A phenylalanine sits in the middle of a helical patch on the flagellar FliJ protein of a Saprospiraceae bacterium, with a tyrosine one turn away and lysines and aspartates around it. This mix of rings and charges is the target surface for an antibody Fv.

Target sequence: MEKESLNTLAILEIQGHHLQWNESLNEMIHNLKLFEKQLSDISRKNNSLVTKKLIGHFQNRFFIQKTEINQLKNAIKKHELSIKRKKEISNDKVTIEDERYHNRMALQFKAQEIIFYKLKFDYADFVKEN

Starting design: VH: QVQLQESGGGLVQPRGSLKLSCAASGFTFSDYNMNWVRQAPGKGLEWVARIDNKKKNYATYYADSVRDRFTISRDDSQSMLYLQMNNLKTEDTGIYYCVREDEYGTTTYWGQGTTLTVSS VL: DIQLTQSPSSLAVSAGEKVTMNCKSSQNGLLKIFLDIYLAWYRQKPGQSPKLLIYWGKRRASGVPDRFTGSGSGTDFTLTISSVQAEDLAVYYCKQFGGGSTFGGGTKLEIK

Backbone model:
Amino acid sequence: MEKESLNTLAILEIQGHHLQWNESLNEMIHNLKLFEKQLSDISRKNNSLVTKKLIGHFQNRFFIQKTEINQLKNAIKKHELSIKRKKEISNDKVTIEDERYHNRMALQFKAQEIIFYKLKFDYADFVKEN
Amino acid sequence: QVQLQESGGGLVQPRGSLKLSCAASGFTFSDYNMNWVRQAPGKGLEWVARIDNKKKNYATYYADSVRDRFTISRDDSQSMLYLQMNNLKTEDTGIYYCVREDEYGTTTYWGQGTTLTVSS
Amino acid sequence: DIQLTQSPSSLAVSAGEKVTMNCKSSQNGLLKIFLDIYLAWYRQKPGQSPKLLIYWGKRRASGVPDRFTGSGSGTDFTLTISSVQAEDLAVYYCKQFGGGSTFGGGTKLEIK
Repeated sequence: MEKESLNTLAILEIQGHHLQWNESLNEMIHNLKLFEKQLSDISRKNNSLVTKKLIGHFQNRFFIQKTEINQLKNAIKKHELSIKRKKEISNDKVTIEDERYHNRMALQFKAQEIIFYKLKFDYADFVKEN
Repeated sequence: QVQLQESGGGLVQPRGSLKLSCAASGFTFSDYNMNWVRQAPGKGLEWVARIDNKKKNYATYYADSVRDRFTISRDDSQSMLYLQMNNLKTEDTGIYYCVREDEYGTTTYWGQGTTLTVSS
Repeated sequence: DIQLTQSPSSLAVSAGEKVTMNCKSSQNGLLKIFLDIYLAWYRQKPGQSPKLLIYWGKRRASGVPDRFTGSGSGTDFTLTISSVQAEDLAVYYCKQFGGGSTFGGGTKLEIK
């Protein structure tokens, strides 16, 4: 009885984190798409070799970040489905391995968030100067 | 512990001058942008000036209301921030806060403030 | 110069009620998609220095309770207090930085 209540609370906590992470990652992808459109407009206006190299650099960083964000979203989705099955039908409980995996995902999300905001600041500076 | 302590406020006549100081401790001063923010009695917050850190070559920025009258400066060896205020006006009256700009431009650490009164 | 317009200028609510206050930037053009990273909210209790509540438009500063939520994008930002408590009596300011900085005029929150 007490273990069943704790298992339900652990599942609800994990699911709450997944919802928050997915919303934030989707917002990051949306921003990256806006940056790509804006960068394309800047590229049409500028012929400087220095600026063209910076444009290529940002295009590559945006592509890499979208790829990494999508990989993390896929990992979150797989874990979300695994946890959902434990809630619905199974006598399966959240294990220590499940919690460790969830904590590793939390660290990956935090790292991705830091990388994204650093990129956003760098790109904003580039836009201000070009 | 990050600490910011302002000093040098007082009563000054219009068109007078005054220099504010802020002693910083508990962090590597040269790594941070520093700001002055003021608040007139019963009024809202007004940003006054910023001086960037060493990496950003100590660039300075001023609110339009104080441009050409106020000069922000710093001494990284003494961990000191300064505001030289010239040609003071009654609308310059208020509490002046020393503020550290944290990573990515947030201002988490504020001093207690020093009061400037400009009155004839 | 960028101006930040806060609304309402003041409001009074009962403890436990939800409060929403707004901040609108005059920023135009290419930079408005970046405004969230430059947008912060501060609380100034009577007789105290301001304290940071929200940065990057929506991130809570260390030690800030869950009842405070920042949201918004573009030029329009919102601070929400989901269940107001007596200690939330204060003036709330939004601030935008970059180059120079600008504070909004503030929203005074009173508890009935």

Every complex described here is a computed model, and every binding outcome is a prediction drawn from it, not a measurement. Residues are numbered sequentially along each chain, without an antibody numbering scheme.

At the start, that phenylalanine, target Phe121, is surrounded by heavy-chain Tyr104 and light-chain Ile37, Tyr38 and Trp56. The light-chain loops CDR-L1 and CDR-L2 supply most of the interface. Each trial makes replacements in the working design, the best one so far, and is compared with it.

## Trial 1: Aspartate to tyrosine

Light-chain D36Y is predicted to weaken binding sharply. The CDR-L1 aspartate forms a salt bridge with target Lys120, although it also lies near the like charge of target Glu27. Tyrosine removes the charge and adds a bulky ring. The lost attraction or crowding could be responsible, but the variant cannot be placed reliably on the target, and it is dropped.

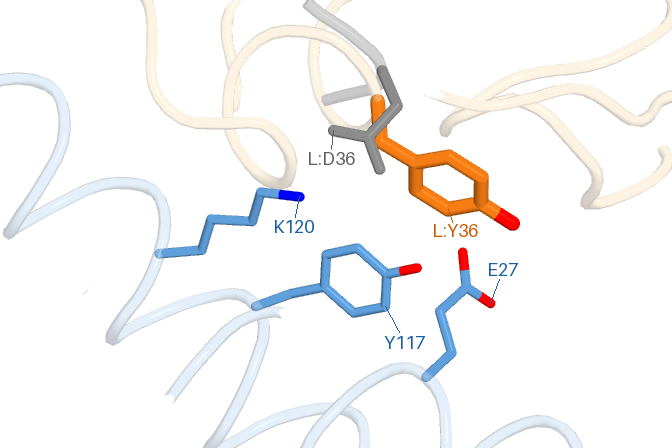
Light-chain D36Y is laid onto the earlier pose, with the old side chain gray, the new one orange, and target Glu27, Tyr117 and Lys120 blue. Throughout, dashed lines are the polar contacts of just the one model drawn; the text counts only contacts that most of the models share.

## Trial 2: Three aromatic replacements

With heavy-chain Y104F + light-chain L31Y + I37F, predicted binding is greatly reduced. Beforehand, heavy-chain Tyr104 rests against target Lys118 and Phe121, light-chain Leu31 against target Lys128, and light-chain Ile37 among target Tyr117, Lys120 and Phe121. A ring may be too large for the isoleucine's space, but no dependable complex emerges and the three effects cannot be separated. The starting design stays.

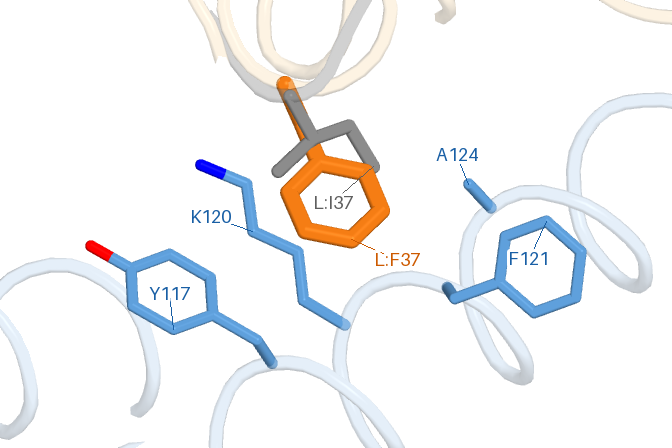
Light-chain I37F is shown with target Tyr117, Lys120, Phe121 and Ala124.

## Trial 3: Charge and bulk in the light chain

Light-chain L30E + L31F + K58S is predicted to diminish binding. Originally, light-chain Leu30 touches target Val127 and makes a backbone hydrogen bond to target Gln38, while light-chain Lys58 pairs with target Glu27. The variant sits differently: its glutamate pairs with target Arg104, its phenylalanine meets target Tyr101, Arg104, Met105 and Gln108, and its serine finds no steady partner. The new contacts apparently fail to repay the old, and the set is discarded.

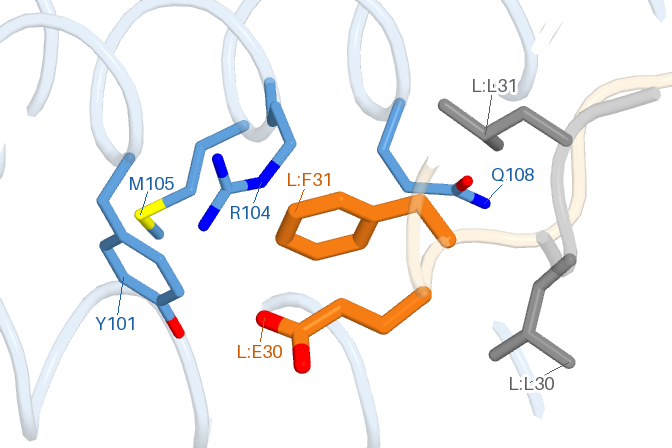
Light-chain L31F and L30E appear with target Tyr101, Arg104, Met105 and Gln108, the old binder laid onto the new pose.

## Trial 4: Threonine to asparagine

Heavy-chain T108N is predicted to strengthen binding. Neither side chain at this CDR-H3 position keeps a lasting contact with the target, so the contacts do not explain the gain. An effect on loop shape is possible. The asparagine joins the working design.

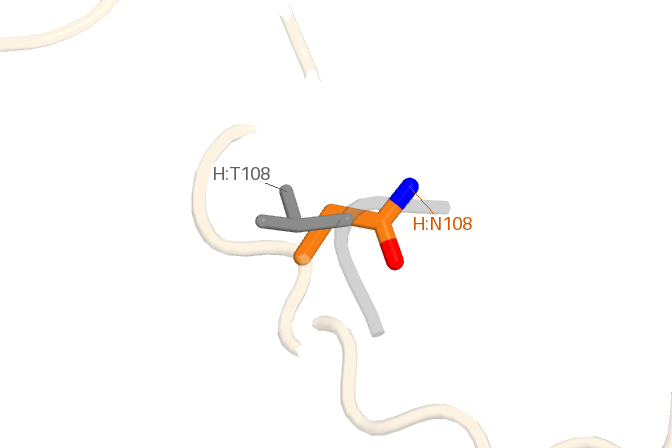
Heavy-chain T108N is shown with no target residue near enough to draw.

## Trial 5: Rings in two light-chain loops

Light-chain L31F + R59W is predicted to boost binding. The phenylalanine keeps the leucine's contact with target Lys128 and adds target Ala124. In CDR-L2, the arginine's salt bridge to target Glu113 gives way to a tryptophan lying across target Lys110, Glu113, Ile114 and Tyr117. Lysine and glutamate have nonpolar stems, so even a charged patch can suit a broad ring.

Elsewhere, heavy-chain Tyr104 gains a hydrogen bond to target Asp122 and heavy-chain Lys56 a salt bridge to target Asp125, while light-chain Asp36 is no longer near target Glu27. Light-chain Tyr38 loses a hydrogen bond to target Lys128, and light-chain Trp56 leaves target Phe121. Both replacements are kept, though this trial cannot divide the credit.

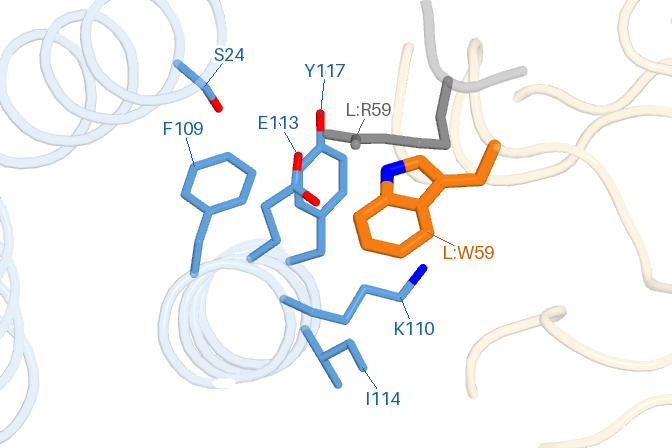
Light-chain R59W is shown with nearby target residues, including Lys110, Glu113, Ile114 and Tyr117.

## Trial 6: Flexible side chains in CDR-L1

Predicted binding is reduced by light-chain F31L + Y38M. The restored leucine lacks the phenylalanine's contacts with target Ala124 and Lys128. Light-chain Tyr38 lies against target Phe121, Ala124 and Lys128 and hydrogen bonds to target Asp125, whereas methionine reaches only the lysine. Flat rings seem to cover this stretch of helix better, though either replacement could account for the decline. Neither is kept.

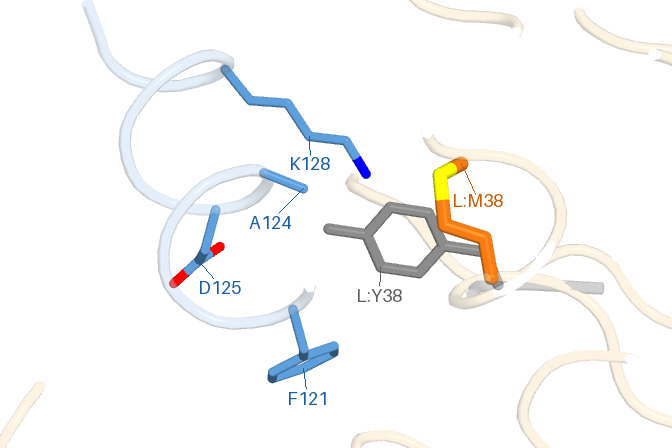
Light-chain Y38M appears beside target Phe121, Ala124, Asp125 and Lys128.

## Trial 7: Trimming in both chains

Heavy-chain E103G + Y104F + light-chain F31L is predicted to weaken binding severely. Glycine removes a likely repulsion between heavy-chain Glu103 and target Asp122, but may also loosen the loop. Phenylalanine at heavy-chain 104 still meets target Phe121, yet loses target Lys118 and Asp122, including the hydrogen bond. The light-chain leucine touches only target Lys128, and the salt bridge and hydrogen bond to target Asp125 also disappear. The thinner polar network is a plausible cause, and the working design stands.

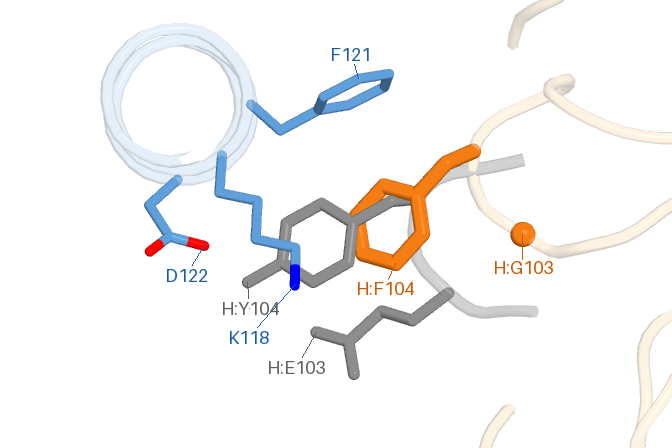
Heavy-chain Y104F and E103G are shown with target Lys118, Phe121 and Asp122.

## Trial 8: Moving a positive charge

Light-chain I37R + K58S is predicted to diminish binding greatly. The isoleucine nestles among target Tyr117, Lys120 and Phe121, and the lysine by now hydrogen bonds to target Tyr117. Arginine would bring a long, positive side chain into a largely nonpolar niche beside a target lysine, while serine may be too short for the hydrogen bond. Both explanations are inferences, since the variant has no trustworthy placement. It is set aside.

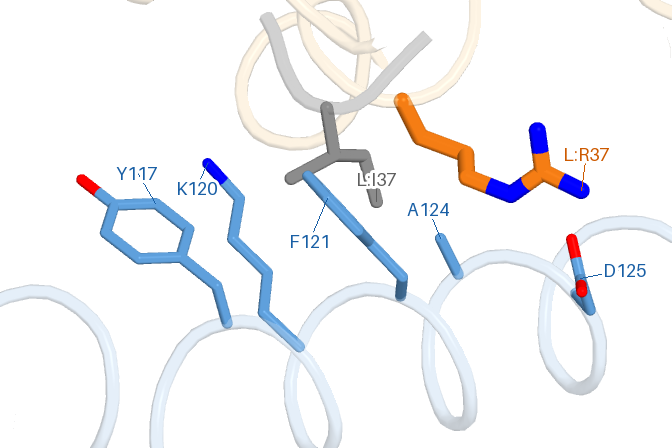
Light-chain I37R is drawn with target Tyr117, Lys120, Phe121, Ala124 and Asp125.

## Trial 9: Isoleucine to valine

Light-chain I33V reduces predicted binding. The backbone hydrogen bond to target Lys120 survives, but valine, one carbon smaller, no longer reaches target Phe35. That lost nonpolar contact is the likeliest explanation, and isoleucine stays.

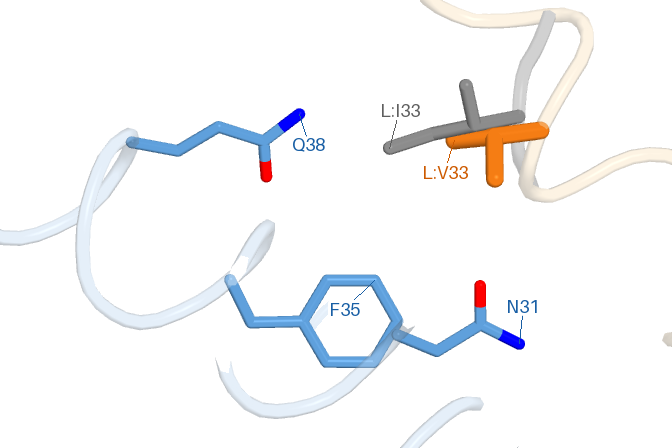
Light-chain I33V is shown near target Asn31, Phe35 and Gln38.

## Trial 10: Two charges and a leucine

With heavy-chain N33D + E103K + light-chain F34L, predicted binding is improved. The leucine touches the same target residues as the phenylalanine: Phe35, Lys120, Tyr123, Ala124 and Val127. At heavy-chain 103, lysine replaces a negative charge near target Asp122 but only grazes that residue, which suggests relief of repulsion more than a new pairing. Heavy-chain position 33, in CDR-H1, has no stable target contact before or after.

Light-chain Tyr38 also gains a hydrogen bond to the backbone of target Asp125, as heavy-chain Lys56 loses its salt bridge there. All three replacements carry forward, with their individual contributions unknown.

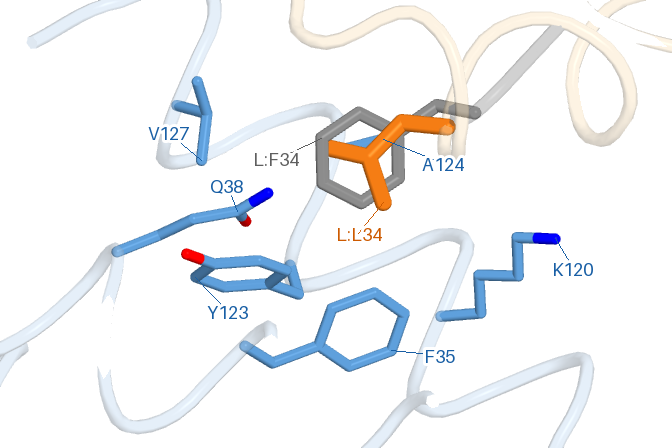
Light-chain F34L appears among target Phe35, Gln38, Lys120, Tyr123, Ala124 and Val127.

## Trial 11: Smaller residues in both third loops

Heavy-chain Y104S + light-chain F97V is predicted to weaken binding substantially. Both original rings press against target Phe121. Serine still touches it but gives up the tyrosine's contacts with target Lys118 and Asp122, hydrogen bond included, and valine makes no lasting contact. Light-chain Trp56 also slips off target Lys118. The small side chains probably leave the center of the site poorly covered, so both rings remain.

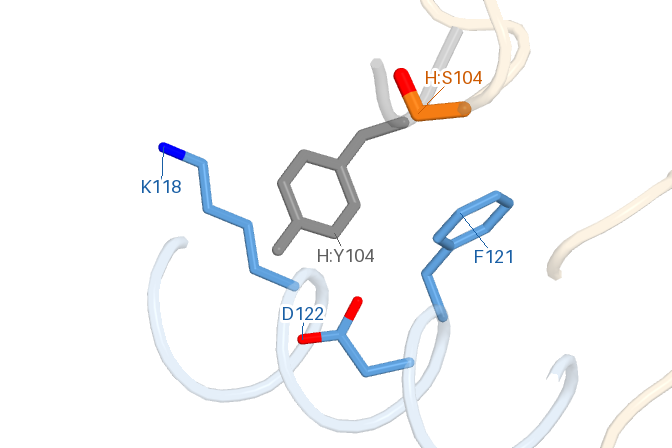
Heavy-chain Y104S is shown with target Lys118, Phe121 and Asp122.

## Trial 12: Glycine to serine

Predicted binding is essentially unchanged by light-chain G98S. Either residue at this CDR-L3 position merely brushes target Lys128. Light-chain Leu30 picks up a contact with that lysine and light-chain Tyr38 a hydrogen bond to the backbone of target Ala124, without evident benefit. The working design keeps glycine.

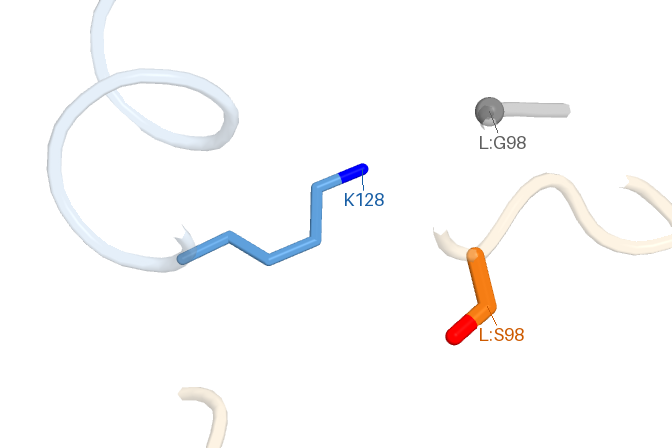
Light-chain G98S appears beside target Lys128, with the old binder laid onto the new pose.

## Trial 13: Tryptophan to threonine

Light-chain W59T is predicted to diminish binding sharply. Threonine holds none of the tryptophan's contacts with target Lys110, Glu113, Ile114 and Tyr117. The binder also shifts, parting heavy-chain Tyr104 from target Asp122 and light-chain Tyr38 from target Ala124. Because this replacement comes alone, it is good evidence that the large ring helps seat the wider interface. Tryptophan is retained.

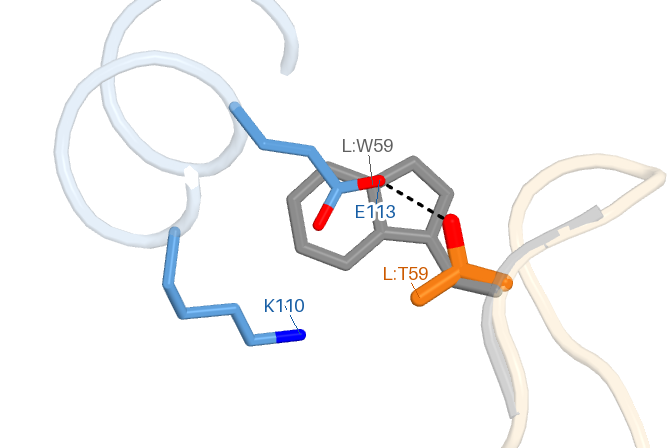
Light-chain W59T is shown with target Lys110 and Glu113, the old binder overlaid on the new pose.

## Trial 14: A methyl and a hydroxyl

Heavy-chain T107S + light-chain Y38F leaves predicted binding about the same. The heavy-chain position has no steady target partner either way. At light-chain 38, phenylalanine loses the hydrogen bonding to target Asp125 and the contact with target Lys128, but lies against target Phe121, Ala124 and Asp125. Together with the methionine in trial 6, this suggests that the ring matters more than its hydroxyl. Neither replacement is adopted.

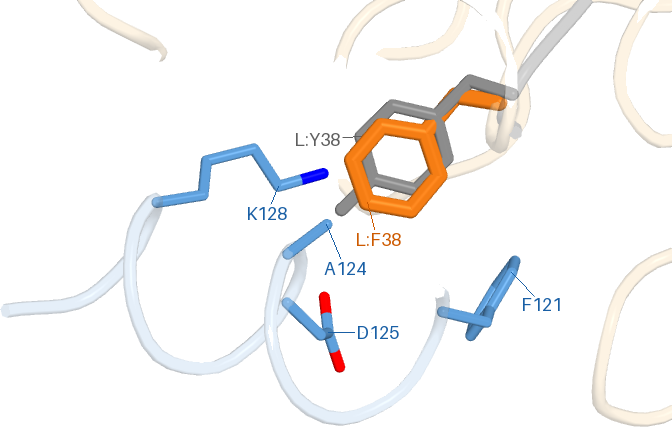
Light-chain Y38F is drawn with target Phe121, Ala124, Asp125 and Lys128.

## Trial 15: Histidine, valine and aspartate

Heavy-chain K103H + light-chain I33V + I37D is predicted to weaken binding. The binder takes a different pose, in which the histidine meets target Tyr117, whereas the lysine grazes target Asp122. Light-chain Ile33 by now only skims the target, and valine has no steady contact. Aspartate loses all of light-chain Ile37's packing against target Tyr117, Lys120 and Phe121. As with arginine, a charge seems ill suited to that niche, although its effect is not isolated. The variant is dropped.

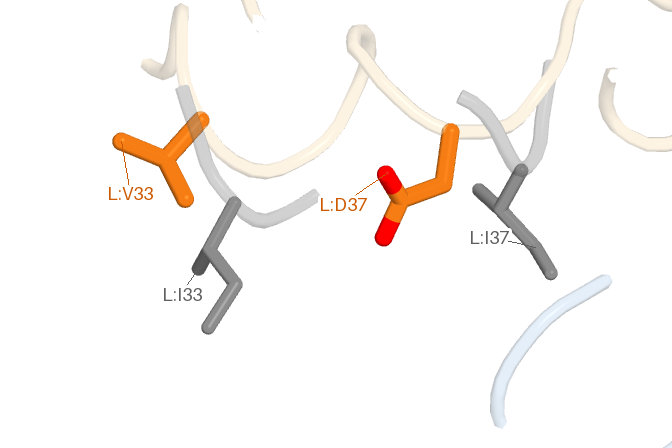
Light-chain I37D and I33V are shown with the old binder laid onto the new pose and no target residue close enough to draw.

## Trial 16: Tryptophan, threonine and isoleucine

With heavy-chain Y104W + light-chain D36T + F97I, predicted binding is reduced. The pose again differs. Tryptophan contacts target Tyr117, Lys118 and Phe121 but lacks the tyrosine's hydrogen bond to target Asp122. Threonine trades the salt bridge with target Lys120 for contact with target Ile115, and isoleucine meets target Ile114 instead of Phe121. The new nonpolar contacts appear not to compensate, and the working design is unchanged.

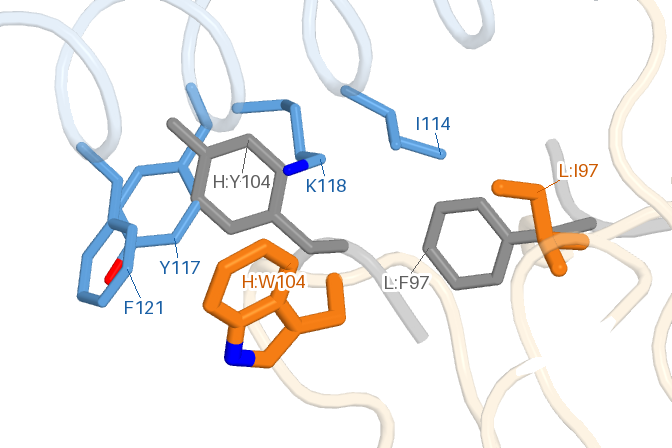
Heavy-chain Y104W and light-chain F97I appear with target Ile114, Tyr117, Lys118 and Phe121, the old binder laid onto the new pose.

## What this target favors

The best design overall comes from trial 10 and carries heavy-chain N33D + E103K + T108N and light-chain L31F + F34L + R59W. Its predicted binding is greatly improved over the start, and its interface is modeled with confidence.

Final design: VH: QVQLQESGGGLVQPRGSLKLSCAASGFTFSDYDMNWVRQAPGKGLEWVARIDNKKKNYATYYADSVRDRFTISRDDSQSMLYLQMNNLKTEDTGIYYCVREDKYGTTNYWGQGTTLTVSS VL: DIQLTQSPSSLAVSAGEKVTMNCKSSQNGLFKILLDIYLAWYRQKPGQSPKLLIYWGKWRASGVPDRFTGSGSGTDFTLTISSVQAEDLAVYYCKQFGGGSTFGGGTKLEIK

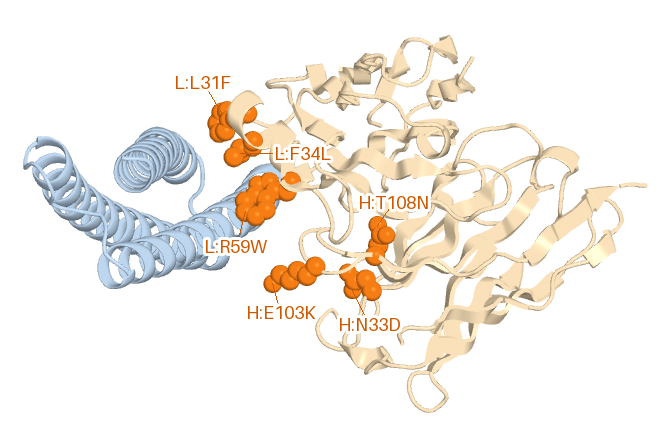
The whole final complex is shown with the target pale blue, the binder pale orange, and side chains that differ from the start as orange spheres.

The predictions favor surrounding target Phe121 with aromatic and nonpolar side chains: heavy-chain Tyr104 and light-chain Ile37, Tyr38 and Phe97. Phenylalanine appears to serve equally at light-chain 38. On one side of this core, they favor tryptophan at light-chain 59, spanning target Lys110 to Tyr117. On the other, leucine at light-chain 34 fills the patch around target Phe35 and Tyr123, with light-chain Phe31 ending up against target Val127 and isoleucine preferred to valine at light-chain 33.

The favored polar contacts pair light-chain Asp36 with target Lys120, heavy-chain Tyr104 with target Asp122, and light-chain Lys58 with target Tyr117. Keeping negative charge away from target Asp122 may help, and asparagine is favored at heavy-chain 108 for reasons the contacts do not reveal.

The predictions argue most directly against threonine at light-chain 59 and tyrosine at light-chain 36. They also disfavor a ring or a charge at light-chain 37 and every tested substitute for heavy-chain Tyr104 or light-chain Phe97, though those replacements are only seen in combination with others.